The surface the binder covers is a patch where helices meet the chain's tail end, a mix of greasy side chains, basic groups and acidic groups. It belongs to the ribonuclease P protein component from an alphaproteobacterium, the protein partner in the enzyme that trims the leading end of precursor transfer RNAs. The binder is a nanobody. Every structure here, and every change in binding, comes from computation and not from the bench.

Target sequence: MLTTLRQRREFLRLASQGRKVAMPGLVLQAAPTLAQKKTGLQPSGQHNTPQQNAPQIRVGFTASKKVGNAVARNRAKRRLRALAADIIGRHGQKGTDYVLIARAQTNERKLADLQKDLCMALSKLSLWRDE
Starting binder sequence: QVQLVESGGALVQPGGSLRLSCAASGFTGPINFMRWYRQAPGKEREWVAGMNVLIGRISYEDSVKGRFTISRDDARNTVYLQMNSLKPEDTAVYYCNVHARRDYWGQGTQVTVSS

Predicted structure:
Amino acid sequence: MLTTLRQRREFLRLASQGRKVAMPGLVLQAAPTLAQKKTGLQPSGQHNTPQQNAPQIRVGFTASKKVGNAVARNRAKRRLRALAADIIGRHGQKGTDYVLIARAQTNERKLADLQKDLCMALSKLSLWRDE
Amino acid sequence: QVQLVESGGALVQPGGSLRLSCAASGFTGPINFMRWYRQAPGKEREWVAGMNVLIGRISYEDSVKGRFTISRDDARNTVYLQMNSLKPEDTAVYYCNVHARRDYWGQGTQVTVSS
Repeated sequence: MLTTLRQRREFLRLASQGRKVAMPGLVLQAAPTLAQKKTGLQPSGQHNTPQQNAPQIRVGFTASKKVGNAVARNRAKRRLRALAADIIGRHGQKGTDYVLIARAQTNERKLADLQKDLCMALSKLSLWRDE
Repeated sequence: QVQLVESGGALVQPGGSLRLSCAASGFTGPINFMRWYRQAPGKEREWVAGMNVLIGRISYEDSVKGRFTISRDDARNTVYLQMNSLKPEDTAVYYCNVHARRDYWGQGTQVTVSS
């Protein structure tokens, strides 16, 4: 269910078209997942239409330049991946793409405070799912 | 060692009330979520009520709204489920779930609502 956004185009889409909220330890961007387009060989007797058949959650991770060097940015993204798996995977609205952006404070902020940041961000965007 | 102990399950008549308790111990880090689930015979376990401790959010499954109340005793690290206006459909084993980096489950307490 939870998959990783990797394509630069998807990060640009969320940055330009998504809703966002900044918290002390992270920025959350979100937008509805677009229907996937399929290219290549002709599908067998049924159309492989570019639409969402099952709700899923996709999450991208990036770091602002203020986080520091590559080692610092990779550490911050690793912390955000664990956070997303723990919270967004279970409580994030399905059928939605998310981007978590590390900030200057991400690496210094306690895990509990980052967890609160993400829960609050999901709540502020009305993306918190109870179960 | 993490331990969750549910108590308070009983046999009650329809329309009766029960209060379930879940005592949590052995947690060394912050508790994020506290929840109640239930599992009726032959059914899958279903979420009943939850508390997001981090932001103070409380929520309920639709069929129990207005009848059940989740609450917490911060001093005793205990979560409660007050169940009022009980119906035969509420018969189930009730489980406490606590999330703190991972999910922890209690062993369950039986609630039976029958004449």

Residues are counted straight along each chain, so the binder's numbers are not standard antibody numbers. On the target, the helices supply Asp86, Ile87, Arg90, His91, Ala112, Gln115, Lys116, Cys119, Met120 and Ser123, and the tail supplies Trp128, Asp130 and Glu131. In the starting model, the binder's Phe33 lies against the target's His91, Cys119 and Trp128, while its Ile55 covers Cys119 and Met120. Charges pair up at two places: binder Arg57 with target Asp130, and binder Asp103 with target Arg90. The starting design is the first reference, and each round is judged against the best design so far.

The first round takes isoleucine 55 to valine. This residue sits in CDR2, where its side chain rests on the target's Cys119 and Met120. The swap is likely, relative to the reference, strongly detrimental to binding the target. The model finds no placement it can trust for Val55, so there are no new contacts to read. Valine is still greasy but one carbon smaller, so poorer filling of this spot is a plausible reason. The reference keeps Ile55.

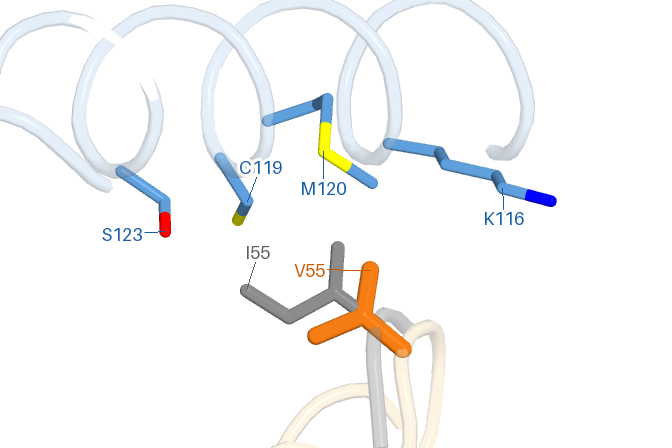
Isoleucine 55 to valine, laid onto the earlier design's pose, with the old side chain in gray, the new one in orange and target residues Lys116, Cys119, Met120 and Ser123 in blue. Each close-up shows one of several predicted models, with close polar atoms joined by dashes; only those that persist from model to model count as bonds in the text.

Next comes asparagine 52 to tyrosine, also in CDR2. Asn52 touches only the target's Trp128. If the binder undergoes this swap, its complex with the target is predicted to form far more readily. Tyr52 reaches His91, Trp128 and Asp130, and its side chain hydrogen-bonds to the backbone of Asp130. The larger aromatic ring probably helps by covering more of the target. The swap is carried forward, and the reference now has Tyr52.

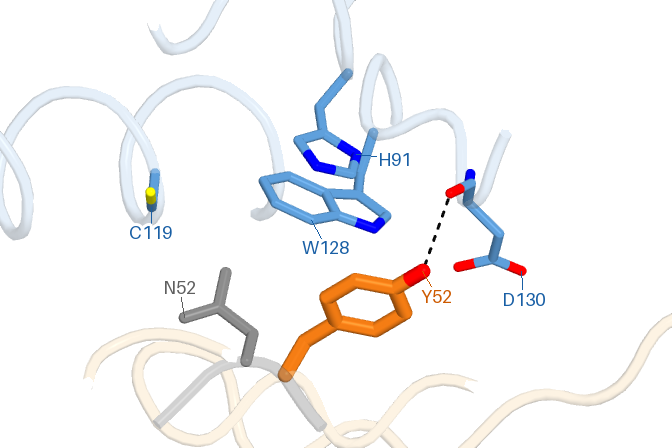
Asparagine 52 to tyrosine, beside target residues His91, Cys119, Trp128 and Asp130.

The following round makes three swaps: proline 30 to threonine and phenylalanine 33 to serine in CDR1, and arginine 101 to glycine in CDR3. Pro30 leans on the target's Ala112. Phe33 covers Ile87, His91, Cys119 and Trp128, and Arg101 uses its backbone to hydrogen-bond with Gln115. With all three in place, the binder's engagement with the target will likely be preserved. Thr30 now hydrogen-bonds to Gln115 and Ser33 to His91, while the backbone of Gly101 bonds to Asp86 instead. New polar contacts may be making up for the lost greasy ones, but the trio cannot be split here. The reference stays as it was.

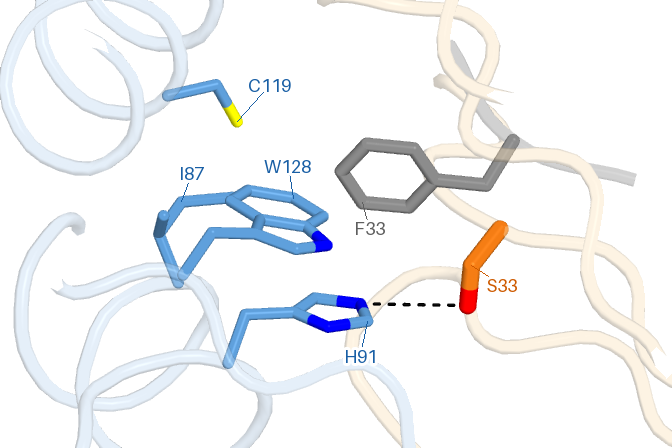
Phenylalanine 33 to serine, beside target residues Ile87, His91, Cys119 and Trp128.

Now two of those swaps are tried without the third: proline 30 to threonine and arginine 101 to glycine, with Phe33 left in place. The old contacts are the same, Pro30 on Ala112 and the backbone of Arg101 to Gln115. The interaction between the target and this double variant is predicted to suffer badly. Thr30 finds no lasting partner on the target, though Gly101 keeps the backbone bond to Gln115. Losing proline's greasy contact may contribute, but the contacts do not account for so large a drop. The reference is unchanged.

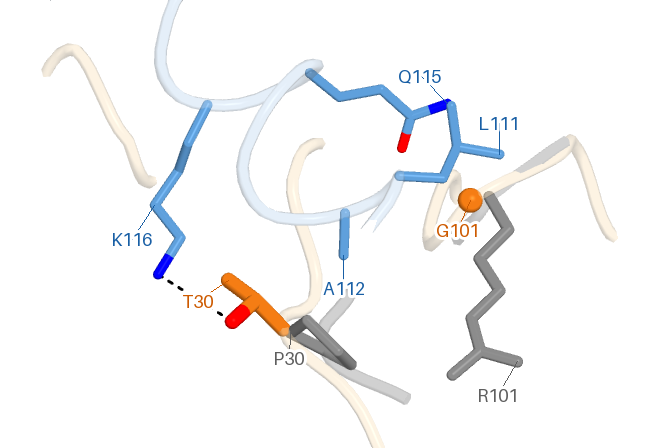
Proline 30 to threonine and arginine 101 to glycine, beside target residues Leu111, Ala112, Gln115 and Lys116.

Phenylalanine 33 to serine is then tried alone. In the reference, Phe33 still spans the target's Ile87, His91, Cys119 and Trp128. The Ser33 variant shows poorer predicted binding, a plain loss but not a collapse. Ser33 has no stable contact with the target, and the hydrogen bonds from Arg35 to His91 and from Tyr37 to Arg90 disappear too. A small polar side chain cannot replace the area an aromatic ring covers, which is the likely reason. Phe33 stays in the reference.

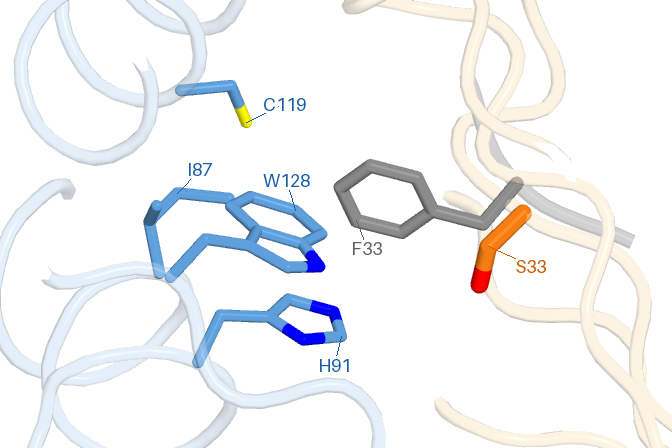
Phenylalanine 33 to serine as a single swap, beside target residues Ile87, His91, Cys119 and Trp128.

Another three-part round follows: asparagine 32 to isoleucine, tyrosine 52 back to asparagine, and arginine 101 to glycine. Asn32 hydrogen-bonds to the target's Gln115. Tyr52 holds His91, Trp128 and Asp130, and Arg101 offers its backbone to Gln115. This binder, carrying all three, is predicted to outperform the reference in binding the target. Ile32 rests on Gln115 and Lys116, Asn52 returns to Trp128 alone, and Gly101 keeps its backbone bond. Elsewhere, Arg35 gains a salt bridge with Glu131. Greasy contact from Ile32 may help, though no variant isolates it. All three are carried forward, so the reference now has Ile32, Asn52 and Gly101.

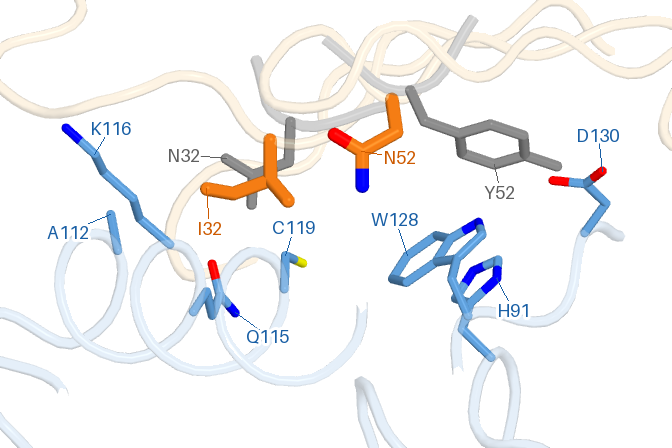
Asparagine 32 to isoleucine and tyrosine 52 to asparagine, beside target residues His91, Ala112, Gln115, Lys116, Cys119, Trp128 and Asp130.

The next round combines proline 30 to leucine, isoleucine 55 to leucine and arginine 57 to tyrosine. Pro30 now meets the target's Ala112, Asp113 and Lys116, and Ile55 meets Ser123 and Trp128. Arg57 lies on Trp128 and forms a salt bridge with Asp130. Together the swaps are likely, relative to the reference, strongly detrimental to binding the target. None of the new side chains gets a dependable position in the model. Tyrosine has no positive charge to offer Asp130, which may be part of the cost, but the three effects are tangled. None is kept.

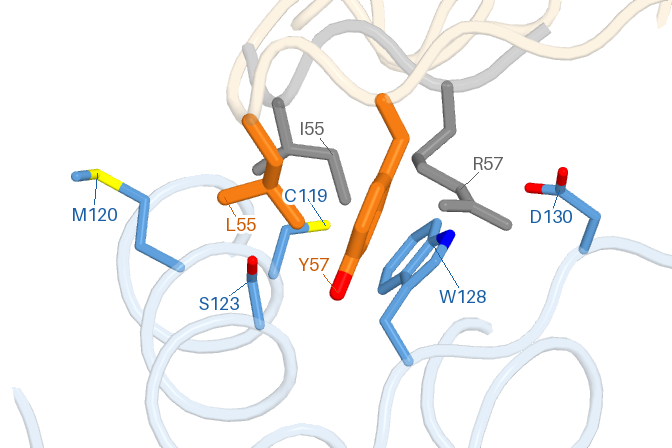
Isoleucine 55 to leucine and arginine 57 to tyrosine, beside target residues Cys119, Met120, Ser123, Trp128 and Asp130.

Proline 30 to threonine and phenylalanine 33 to serine now come as a pair, on a reference that already has Ile32 and Gly101. Pro30 touches Ala112, Asp113 and Lys116, and Phe33 touches Ile87, His91 and Trp128. If the binder undergoes both swaps, its complex with the target is expected to form more readily. Thr30 hydrogen-bonds to Gln115 and Ser33 to His91, each also resting against its partner. The whole pose shifts, Ile32 now reaches Ile87, and Tyr37 regains its bond to Arg90. Small polar side chains probably suit these polar partners once the binder has moved. Both swaps join the reference.

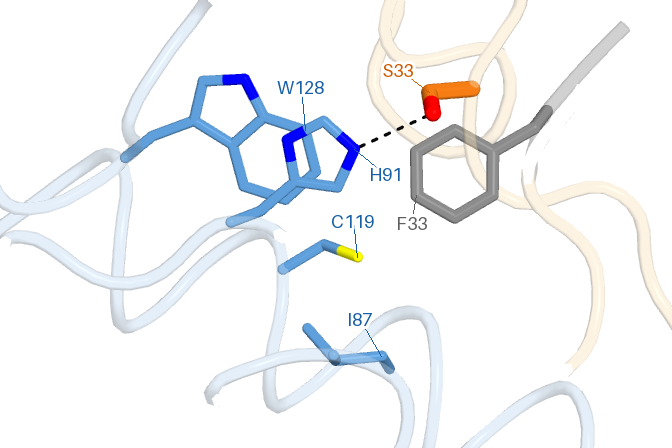
Phenylalanine 33 to serine in the newer reference, beside target residues Ile87, His91, Cys119 and Trp128.

Three more swaps arrive together: threonine 30 to tyrosine, arginine 57 to tyrosine and serine 59 to histidine. Thr30 bonds to the target's Gln115, Arg57 pairs with Asp130 and lies on Trp128, and Ser59 hydrogen-bonds to Asp130. If the binder takes on all three, its engagement with the target will likely be severely impaired. The model cannot place any of the new side chains with confidence. Loss of the charge pair at position 57 is a reasonable suspect, though nothing separates it from the other two. The reference holds.

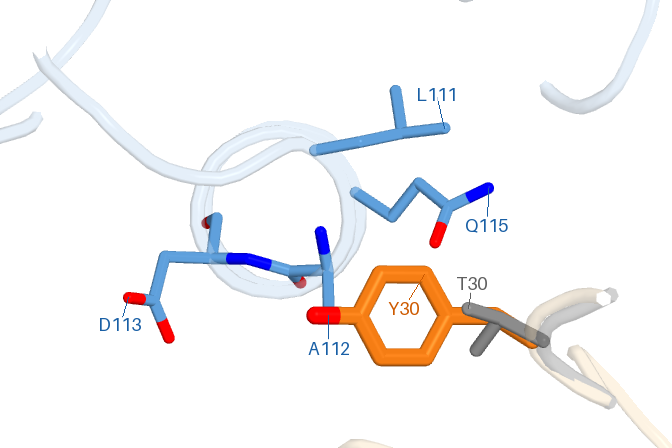
Threonine 30 to tyrosine, laid onto the earlier design's pose, beside target residues Leu111, Ala112, Asp113 and Gln115.

Arginine 35 to lysine is a single swap in CDR1. Arg35 lies against the target's His91 but also close to Arg90, a positive charge like its own. The interaction between the target and the Lys35 variant is, by prediction, essentially unaffected. Lys35 is still near Arg90 and now hydrogen-bonds to the backbone of Asp130 and Glu131, while the contact with His91 is gone. Keeping the positive charge near the acidic tail may explain the even result. With no gain, Arg35 stays.

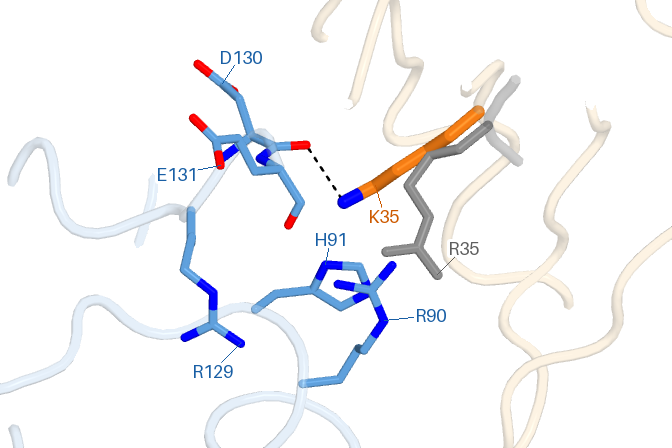
Arginine 35 to lysine, beside target residues Arg90, His91, Arg129, Asp130 and Glu131.

Isoleucine 32 to alanine is next paired with serine 33 to leucine. Ile32 covers the target's Ile87 and Gln115, and Ser33 hydrogen-bonds to His91. The double variant shows much poorer predicted binding. Ala32 keeps only Gln115, and Leu33 turns to Trp128, giving up His91. Thr30 also trades Gln115 for Asp113. Alanine covers less greasy surface and leucine cannot hydrogen-bond through its side chain, so either swap could be to blame. Ile32 and Ser33 remain.

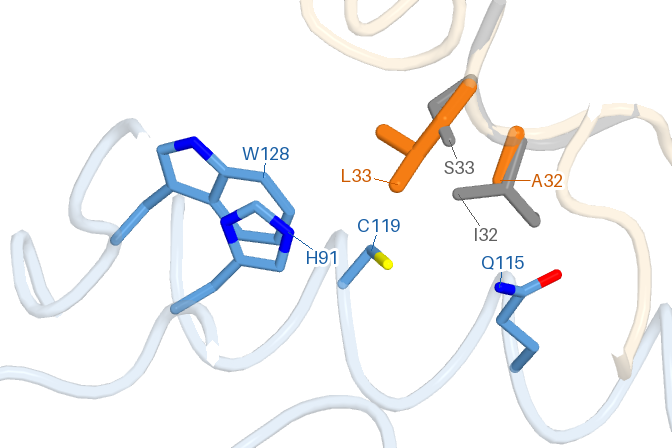
Isoleucine 32 to alanine and serine 33 to leucine, with the old binder laid onto the new pose, beside target residues His91, Gln115, Cys119 and Trp128.

The next trio is arginine 35 to serine, leucine 54 to threonine and arginine 102 to glutamine. Arg35 sits by Arg90 and against His91, Leu54 covers Gln115 and Lys116, and Arg102 has no lasting contact with the target. This binder, with all three swaps, is predicted to fall far short of the reference in binding the target. No new side chain is placed reliably. Serine lacks the positive charge that lysine kept at position 35, a possible factor, but the trio does not reveal each share. The reference is untouched.

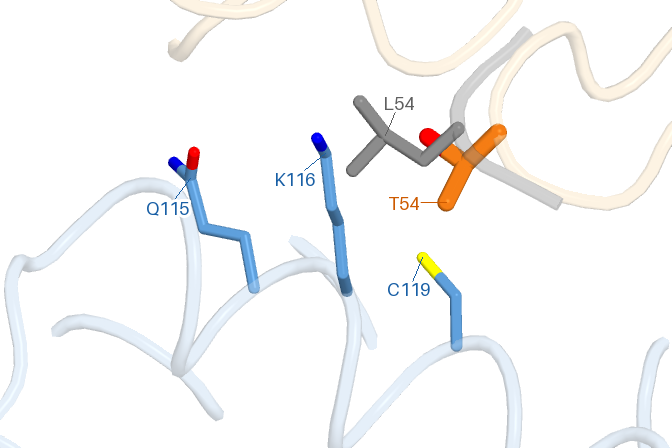
Leucine 54 to threonine, beside target residues Gln115, Lys116 and Cys119.

Isoleucine 55 to proline, glycine 101 to serine and aspartate 103 to tyrosine form the following round. Ile55 lies on Cys119 and Met120, Gly101 bonds through its backbone to Asp86, and Asp103 forms a salt bridge with Arg90. The combination is likely, relative to the reference, strongly detrimental to binding the target. The new side chains have no trustworthy positions. Tyrosine cannot supply the negative charge that pairs with Arg90, which may matter, though the swaps at 55 and 101 are equally open to blame. All three are dropped.

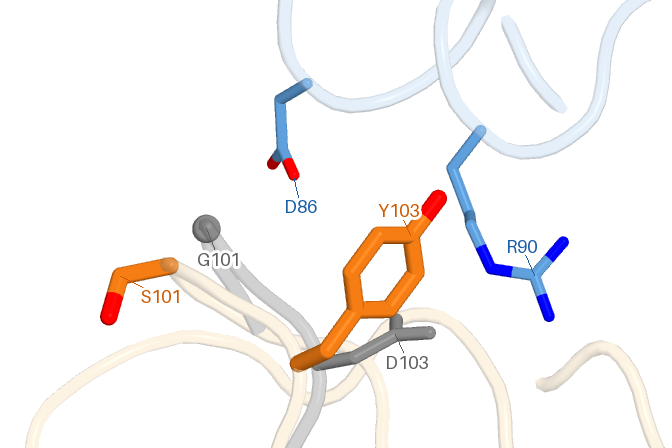
Glycine 101 to serine and aspartate 103 to tyrosine, laid onto the earlier design's pose, beside target residues Asp86 and Arg90.

In CDR3, histidine 99 to tyrosine is tried alone. His99 hydrogen-bonds to Asp86, both to its side chain and to its backbone, and rests on Arg90. If the binder undergoes this swap, its complex with the target is predicted to form about as readily. Tyr99 keeps both bonds and the contact with Arg90, though Tyr37 loses its bond to Arg90 and Gly101 its bond to Asp86. Both side chains are aromatic and can hydrogen-bond, which probably explains the tie. The reference keeps His99.

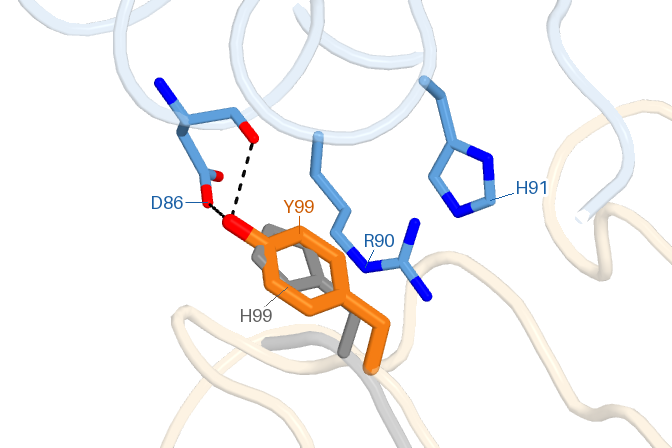
Histidine 99 to tyrosine, beside target residues Asp86, Arg90 and His91.

Asparagine 52 to aspartate returns to CDR2. Asn52 now touches the target's Cys119 and Trp128. If the binder takes on this swap, its engagement with the target will likely be severely impaired. Asp52 gets no settled position. It brings a negative charge to a place from which Tyr52 could reach Asp130, so repulsion by the acidic tail is a fair guess. Asn52 stays.

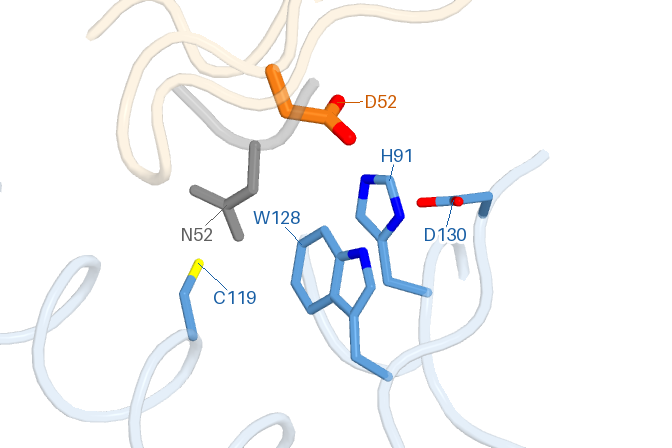
Asparagine 52 to aspartate, beside target residues His91, Cys119, Trp128 and Asp130.

The best design overall is therefore the one carrying threonine 30, isoleucine 32, serine 33 and glycine 101, with asparagine 52 as at the start. It is predicted to bind far better than the starting design.

Final binder sequence: QVQLVESGGALVQPGGSLRLSCAASGFTGTIISMRWYRQAPGKEREWVAGMNVLIGRISYEDSVKGRFTISRDDARNTVYLQMNSLKPEDTAVYYCNVHAGRDYWGQGTQVTVSS

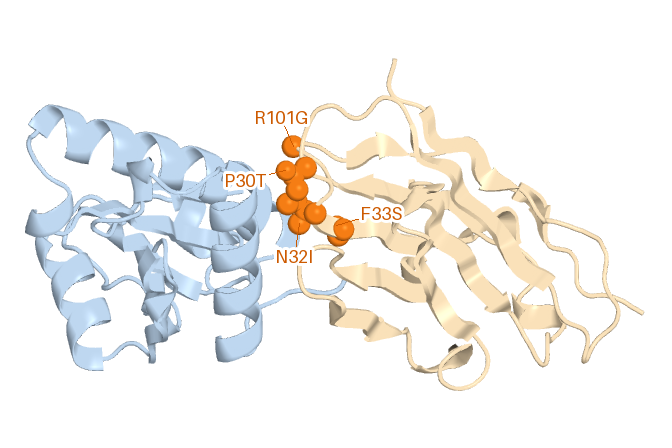
The whole final complex, with the target in pale blue, the binder in pale orange and the side chains that differ from the start as orange spheres.

Taken together, the predictions favor a binder that matches this target's mixed surface piece by piece. Position 55 wants isoleucine over Cys119 and Met120: valine alone costs a great deal, and leucine and proline appear only in failed combinations. Position 32 seems to want a greasy side chain of similar size, and Leu54 looks worth keeping, though both lessons come from grouped swaps.

Charges deserve care. Arg57 opposite Asp130 and Asp103 opposite Arg90 are best left alone, since every combination that removes one does badly. Position 35 accepts arginine or lysine, and the one combination with serine there fails. Position 99 accepts histidine or tyrosine, either of which can bond to Asp86. At position 52, tyrosine helps the starting design and asparagine serves the final one, but aspartate is to be avoided.

Positions 30 and 33 depend on their surroundings. Serine 33 hurts alone, yet with threonine 30 it helps once Ile32 and Gly101 are present, bonding to His91 while Thr30 bonds to Gln115. Such swaps are best judged together, in the background where they will be used.